Side-chain substitutions in an antibody Fv against a CoA-binding domain

The target, from an Actinomycetota CoA-binding domain-containing protein: MATTDEVVEQILNTYDTITVVGASANPSKAAHDVPAFMQERGWRIIPVNPHSDEIVGEKVHRTLADVPEQVGLVDVFRPSADTPEIARQAVAAGATALWLQLGIASDEARAIAEEAGLLYVEDRCLIIEQRRTGIVVTGR

The starting Fv: VH: EVQLVQSGAEVKKPGSSVKVSCKASGYTFTDYNIHWVRQAPGQGLEWIGEIVTYNGNTKYNQKFKDRATLTVDKSTSTAYMELSSLRSEDTAVYYCAREFLDDYTMALDVWGQGTLVTVSS VL: DIQMTQSPSSVSASVGDRVTITCKASQSVYLWLAWYQQKPGKSPKLLIYKGNNLGSGVPSRFSDSGSGTDFTLTISSLQPEDFATYFCQQLYYTPITFGGGTKVEIK

Folding the sequences together gives this model.
């Protein structure tokens, strides 16, 4: 049985692209800072947000279903109460990992993701985990 | 109490090497990265590099890449910085500092007391 | 490499004065900037980090403002113990870079 730290390391080693649900254009928000930081370190960012046109220099898609390529890692900056539906959308989009950012957790979202075979992390920050592990983006 | 305690001052000849130690206590060593920074007399701060204590991965300021080596010993919670081919302009106080990772914020929150390395003939 | 330019290089001020120190980055570092205080013969001490968060035990007379490329450290009422050199540091880009420092002299 894999520990949370092992799943974190597997995700950081497996994906070079992060699809960010709830991404923000506001540089005072974690939903901007985390994607921007990962992008600077070589991860490609696909922002998903209902309003903005561009975030971190990337075209914003309205929903996960609108993303025109295979979705792998879904990174979530939405309130915990929204996350079970986002987990269902991630499964429907063919995602293989679901990551709920720091302060975001849901037993229901975990159950949906894990029953569908997704790698699952909650209540962890991608920046903190990248800095702690030193894992660099693969295939680049 | 969280502490970084460095080895004592060193006097070195040009062309030699120095290895400075930095022993951590009061926290889980492998949870926080270690940075090395130097300060020449009367000068500002210059970043040498960082080491990920969890797995030993390093990143160096390009200026030092050929001469600096950062290592860790997890069993003693100690970080090391070795600088080779020493020159008089390497005379400085060398600091280790802990990278703060709480709340996805990065800063150097705990510093060692510094190690004076003097390079003279 | 990101250039961090501090000004002024030194300032003389009286106890009770408001002191400001500026730091300019050659490209945006967003909010990823930290300030350090260094007293003579001592190691640097973290004052403020990302978004005006005070370091442990730092008095509220210290504050930071700005984002992107332009940042200001303010000491609202200078105290005798604030005699020190102050450095800014960006943490967004590698290599990590520091400003050249500002020496605050109490007079």
């Amino acid at each position: 049985m894999a520990t949370t730290d092992e799943v974190v390391e597997q995700i950081l080693n497996t994906y070079d692209t992060i699809t960010v649900v709830g991404a923000s254009a506001n540089p005072s928000k974690a939903a901007h800072d985390v994607p921007a930081f990962m992008q600077e370190r070589g991860w490609r960012i696909i922002p998903v947000n209902p309003h903005s046109d561009e975030i971190v220099g990337e075209k914003v898609h309205r929903t996960l279903a609108d993303v025109p390529e295979q979705v792998g890692l879904v990174d979530v900056f939405r309130p915990s109460a929204d996350t079970p539906e986002i987990a269902r959308q991630a499964v429907a989009a063919g995602a293989t990992a679901l990551w709920l950012q720091l302060g975001i957790a849901s037993d229901e979202a975990r159950a949906i993701a894990e029953e569908a075979g997704l790698l699952y992390v909650e209540d962890r920050c991608l920046i903190i985990e990248q800095r702690r592990t030193g894992i660099v983006v693969t295939g680049r | 109490e969280v502490q970084l305690v460095q080895s004592g001052a060193e006097v070195k000849k040009p062309g030699s090497s120095v290895k400075v130690s930095c022993k951590a206590s009061g926290y889980t060593f492998t949870d926080y990265n270690i940075h090395w920074v130097r300060q020449a007399p009367g000068q500002g701060l210059e970043w040498i590099g960082e080491i990920v204590t969890y797995n030993g991965n390093t990143k160096y300021n390009q200026k030092f890449k050929d001469r600096a080596t950062l290592t860790v010993d997890k069993s003693t919670s100690t970080a090391y910085m070795e600088l080779s081919s020493l020159r008089s302009e390497d005379t400085a106080v060398y600091y280790c500092a802990r990278e703060f990772l709480d709340d996805y914020t990065m800063a150097l929150d705990v510093w060692g007391q510094g190690t004076l390395v003097t390079v003279s003939s | 490499d990101i250039q961090m330019t501090q000004s002024p290089s030194s300032v003389s001020a009286s106890v009770g004065d408001r002191v400001t120190i500026t730091c300019k980055a050659s490209q945006s570092v967003y909010l990823w900037l930290a300030w350090y205080q260094q007293k003579p013969g001592k190691s640097p001490k973290l004052l403020i980090y990302k978004g005006n968060n005070l370091g442990s035990g730092v008095p509220s007379r210290f504050s930071d403002s700005g984002s992107g490329t332009d940042f200001t450290l303010t000491i609202s009422s200078l105290q005798p113990e604030d005699f020190a050199t102050y450095f800014c540091q960006q943490l967004y880009y590698t290599p990590i870079t520091f400003g050249g420092g500002t020496k605050v002299e109490i007079k």

All structures and binding effects described here are computed, not measured. Binder residues carry H: or L: for the heavy or light chain and are numbered sequentially along each; target residues have no prefix.

The site is largely helical. On one side, Arg131 forms salt bridges with H:Glu50 and H:Glu99, lies against H:Leu101 and H:Met106, and hydrogen-bonds through its backbone to H:Asn33, while CDR-H2 reaches Glu9, Thr133 and Gly134. On the other, the light chain covers residues from Ser28 to Arg41. The starting Fv is the reference until a better design replaces it.

The design with H:N57S and H:M106E is strongly disfavored by the calculation. In the reference, H:Asn57 hydrogen-bonds to the Gly134 backbone and H:Met106 rests against Phe37 and Arg131. The variant cannot be placed reliably. Burying a carboxylate beside Phe37 may be costly, but either substitution could be responsible.

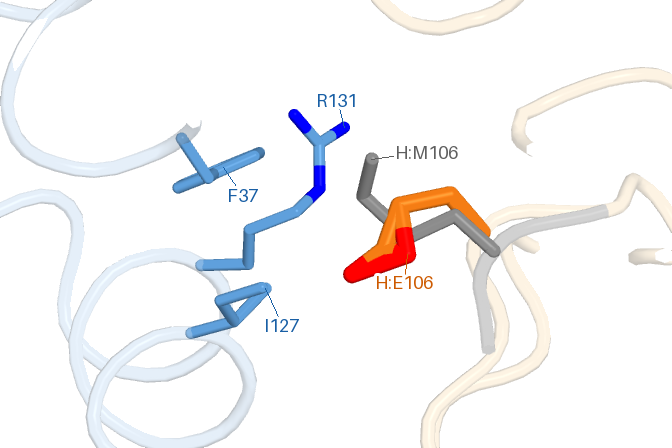
H:M106E beside Phe37, Ile127 and Arg131, with the old side chain gray, the new one orange and target residues blue. In every panel, a dashed line is a polar contact in that particular model; the text follows the consensus of the predictions, so the two can differ.

H:E99Y, in CDR-H3, is predicted to be highly deleterious. Tyrosine cannot reproduce the glutamate's salt bridge to Arg131, and no dependable complex emerges. Lost charge, added bulk or both are the likely cause.

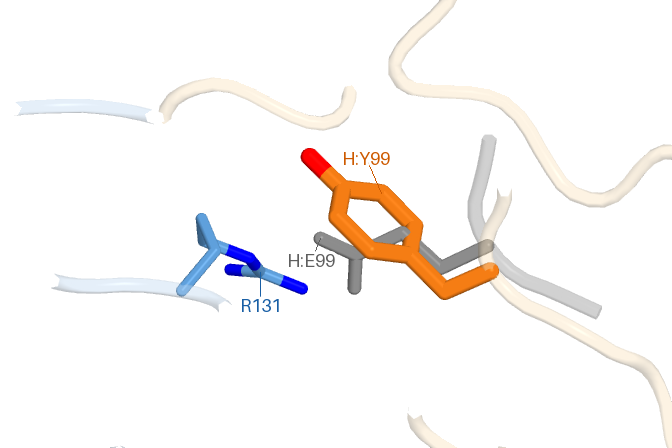
H:E99Y next to Arg131.

Combining H:L101Y with H:M106D is heavily disfavored. The original side chains both touch Arg131, the leucine also reaching Ile128 and the methionine Phe37; the new contacts are uncertain. An acid at H:106 is again a suspect, though its effect is not isolated.

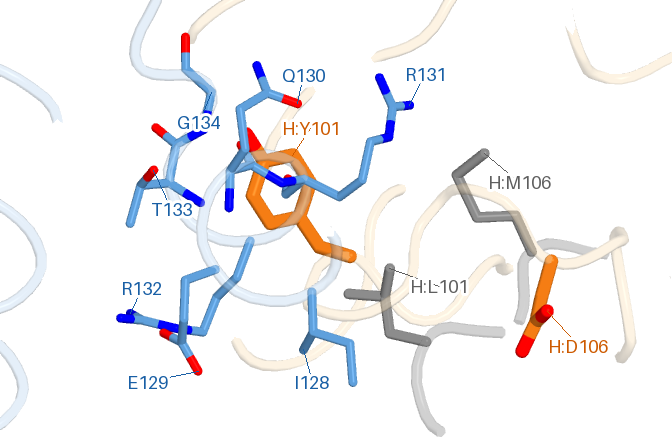
H:L101Y and H:M106D laid onto the reference pose, along Ile128 to Gly134.

The calculation strongly disfavors H:V52D with H:M106L. H:Val52 lies against Thr133 and Gly134, where aspartate might shed water without finding a compensating partner. Leucine keeps H:106 nonpolar but changes its shape. With no trustworthy model of the complex, both explanations remain open.

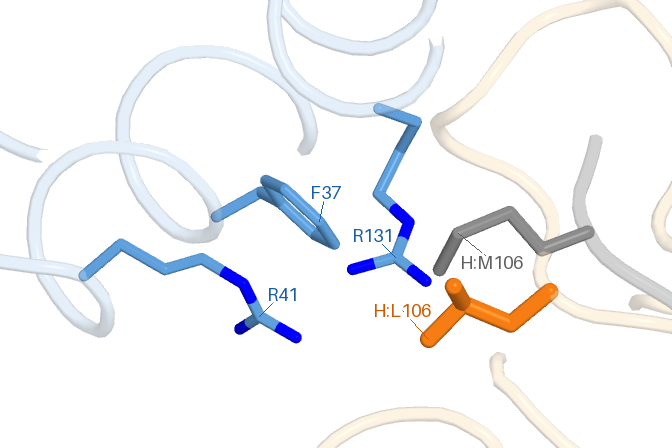
H:M106L laid onto the reference pose, with Phe37, Arg41 and Arg131.

In CDR-L1, L:Y30M with L:W32N is predicted to be severely deleterious. L:Tyr30 normally meets His32, and L:Trp32 covers Phe37 and Ile127. The variant has no well-defined placement, plausibly because two broad rings are gone and asparagine is too small and polar to cover that hydrophobic patch.

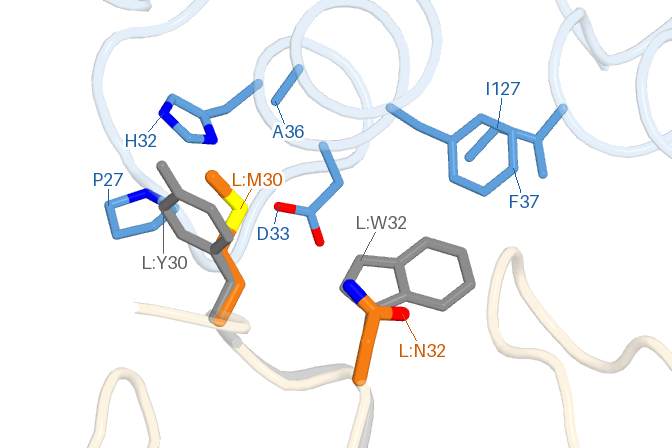
L:Y30M and L:W32N near His32, Phe37 and Ile127.

H:L101Y with L:Y92F is predicted to be neutral, so the reference stays. H:Tyr101 keeps the Arg131 contact but loses Ile128. L:Phe92 gives up a hydrogen bond to the Ala36 backbone while retaining the packing against Ala36, Phe37 and Glu40, and H:Tyr104 picks up Val34 and Leu102. Tyrosine at H:101 can thus be tolerated, which points toward H:M106D in the earlier pair.

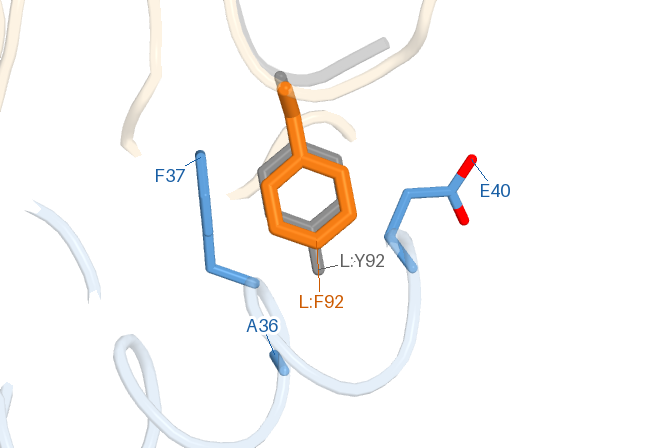
L:Y92F with Ala36, Phe37 and Glu40.

Pairing H:L101Y with H:D103Y is disfavored by the calculation. H:Tyr101 adds Arg132 to the leucine's contacts, and H:Tyr103 settles against Leu102, which the aspartate only grazes. This extra packing does not explain the decline.

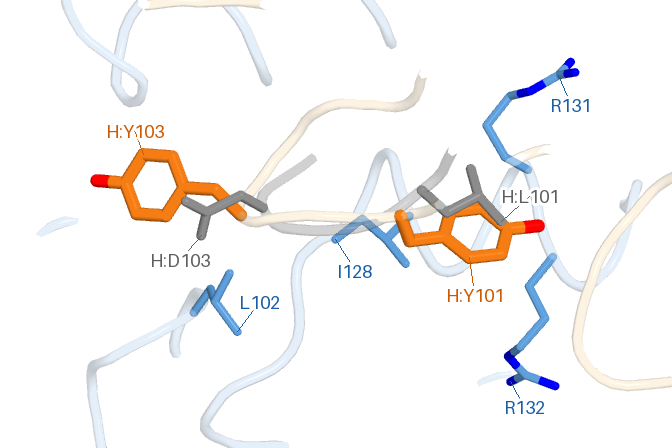
H:L101Y and H:D103Y among Leu102, Ile128, Arg131 and Arg132.

H:M106F, in CDR-H3, is favored by the calculation and becomes the reference. Phenylalanine touches Phe37 and Arg131 just as methionine does, but a rigid, flat ring probably fits better between an aromatic ring and a guanidinium group. Elsewhere, H:Asn57 gains packing against Gly134 and H:Tyr54 loses its packing against Glu9.

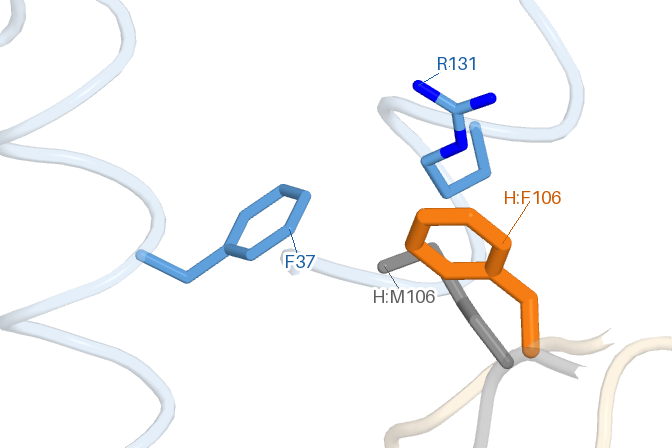
H:M106F with Phe37 and Arg131.

On this background, H:E50Y with H:Y104L is predicted to be highly deleterious. H:Tyr50 still touches Arg131, but the salt bridge is gone, and H:Leu104 keeps Ala30 while losing Ile127. The resemblance to H:E99Y suggests that Arg131 needs both carboxylates, although the smaller side chain at H:104 may contribute.

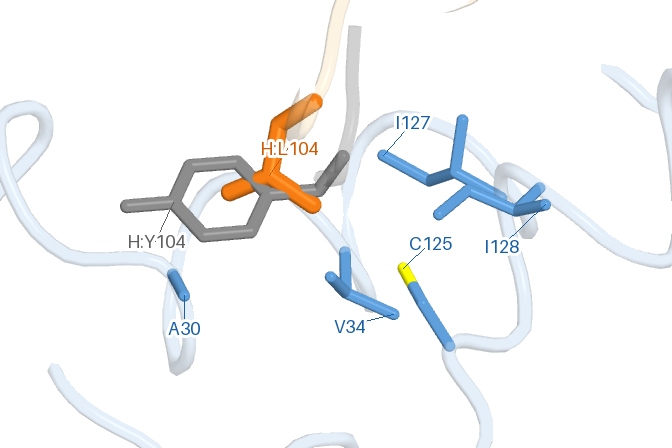
H:Y104L near Ala30, Val34, Cys125 and Ile127.

The CDR-H2 pair H:V52P and H:N57R is disfavored. Proline preserves the Thr133 contact, and arginine stays against Gly134 but lacks the asparagine's hydrogen bond to the Thr133 backbone. That loss, or proline's constraint on the loop, could account for the result.

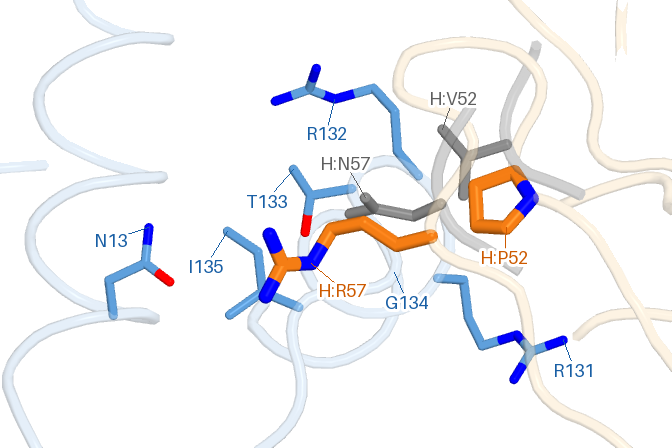
H:V52P and H:N57R beside Thr133, Gly134 and Ile135.

In CDR-L3, L:L91K with L:Y93W is predicted to be deleterious. Lysine, like leucine, only brushes Phe37 and Arg41, and tryptophan keeps the Glu40 contact. H:Tyr104 even gains contacts with Val34 and Leu102. The contacts offer no clear cause, though a positive charge near Arg41 may be unwelcome.

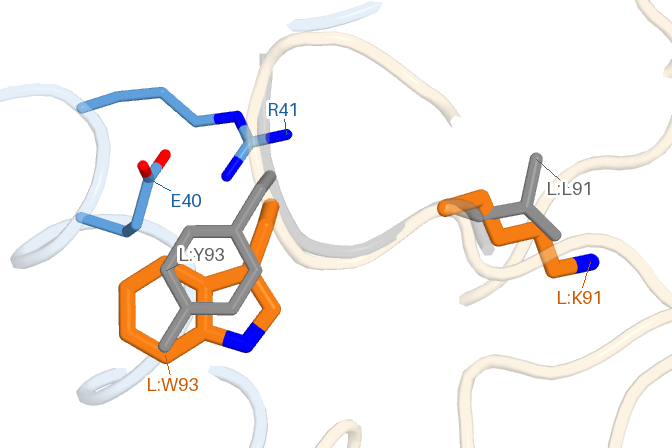
L:L91K and L:Y93W with Glu40 and Arg41.

The calculation strongly disfavors H:L101D alone. The leucine rests against Arg131, whereas the aspartate variant yields no reliable complex. An acid near arginine might look attractive, but Arg131 already has two glutamate partners and probably needs nonpolar cover from this position.

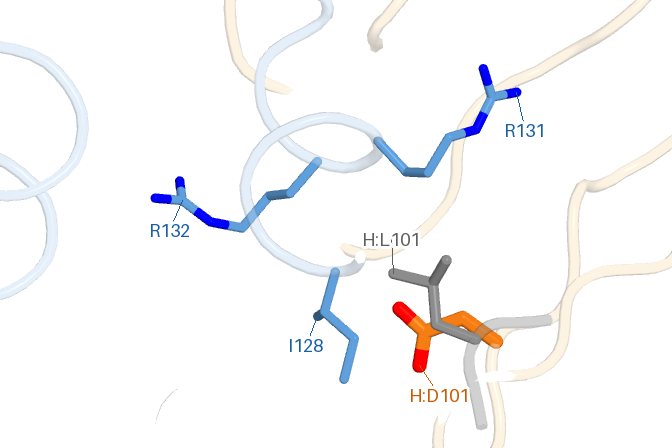
H:L101D near Ile128, Arg131 and Arg132.

H:V52A with L:Y92F is predicted to be beneficial, and both join H:M106F in the reference. Alanine trades the valine's packing against Thr133 for glancing contacts. L:Phe92 again loses the bond to Ala36 but keeps its packing and its backbone hydrogen bond to Arg41. H:Tyr54 regains packing against Glu9 and H:Tyr104 reaches Val34. A smaller H:52 may let CDR-H2 settle, but neither substitution is tested alone.

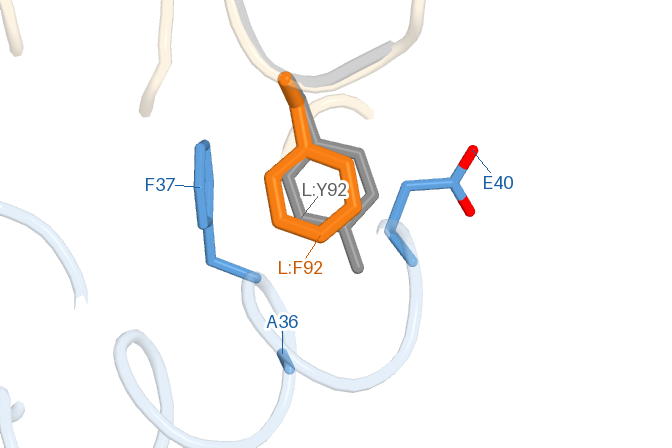
L:Y92F beside Ala36, Phe37 and Glu40.

The design carrying H:L101Y and H:Y104K is disfavored. H:Tyr101 retains Ile128 and Arg131, but lysine finds no lasting partner where H:Tyr104 lies across Ala30, Asp33, Val34 and Ile127. Losing that ring is the likelier cause, and a new contact between H:Asp103 and Leu102 apparently does not compensate.

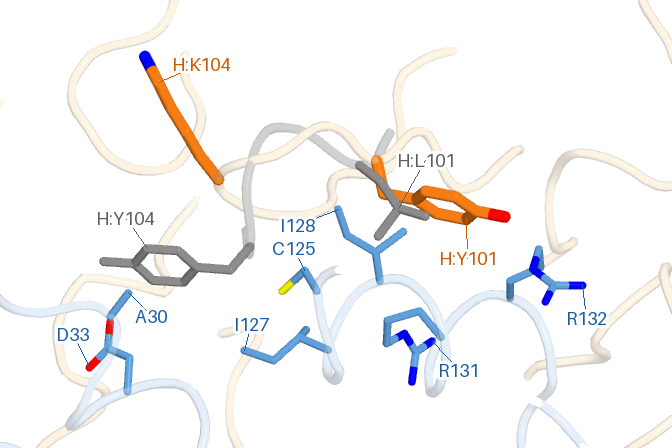
H:Y104K and H:L101Y with Ala30, Asp33, Ile127, Ile128 and Arg131.

The calculation favors H:L101Y with L:L31S, and both are kept. H:Tyr101 extends to Arg132 while holding Ile128 and Arg131; serine gives up only a marginal contact with Ser28. H:Tyr104 gains a hydrogen bond to Asp33 and leaves Ile127, which H:Phe106 now touches. The Arg132 contact also occurs in a disfavored design, so the gain may owe as much to the serine or to these rearrangements.

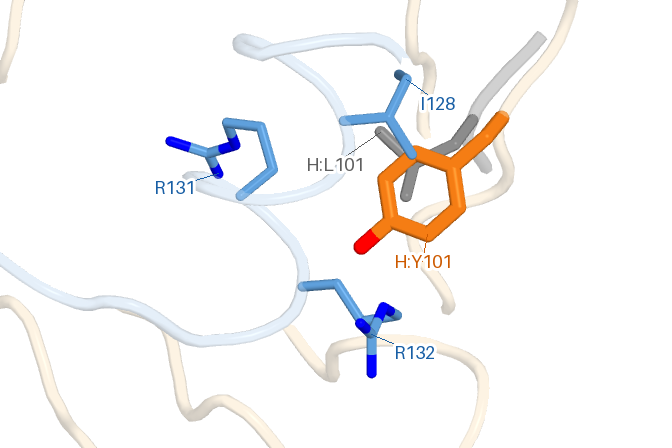
H:L101Y with Ile128, Arg131 and Arg132.

The best design overall carries H:V52A, H:L101Y, H:M106F, L:L31S and L:Y92F. It is strongly favored over the start, with a confidently predicted interface.

Its sequence: VH: EVQLVQSGAEVKKPGSSVKVSCKASGYTFTDYNIHWVRQAPGQGLEWIGEIATYNGNTKYNQKFKDRATLTVDKSTSTAYMELSSLRSEDTAVYYCAREFYDDYTFALDVWGQGTLVTVSS VL: DIQMTQSPSSVSASVGDRVTITCKASQSVYSWLAWYQQKPGKSPKLLIYKGNNLGSGVPSRFSDSGSGTDFTLTISSLQPEDFATYFCQQLFYTPITFGGGTKVEIK

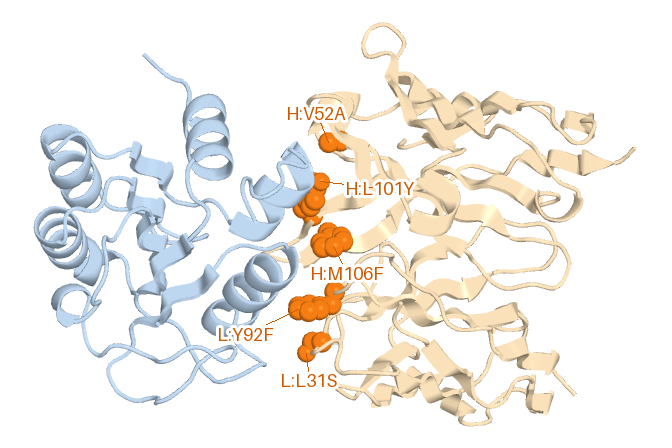
The final complex, with the target pale blue, the binder pale orange and side chains that differ from the start as orange spheres.

The predictions favor a binder that surrounds Arg131, with glutamates at H:50 and H:99 for its charge, leucine or tyrosine at H:101 for cover, and phenylalanine at H:106 bridging to Phe37. They also favor aromatic rings over the adjoining surface: L:Trp32 on Phe37 and Ile127, phenylalanine or tyrosine at L:92 on Ala36, Phe37 and Glu40, and H:Tyr104 across Ala30, Asp33 and Val34. Near Thr133 and Gly134, a small nonpolar H:52 and a hydrogen-bonding H:Asn57 do well.

The clearest things to avoid are an acid at H:101 and tyrosine in place of H:Glu99. Paired substitutions also argue, less directly, against acids at H:52 or H:106, losing the H:Glu50 salt bridge, and stripping rings from CDR-L1 or H:104. Extra contacts alone do not ensure better predicted binding.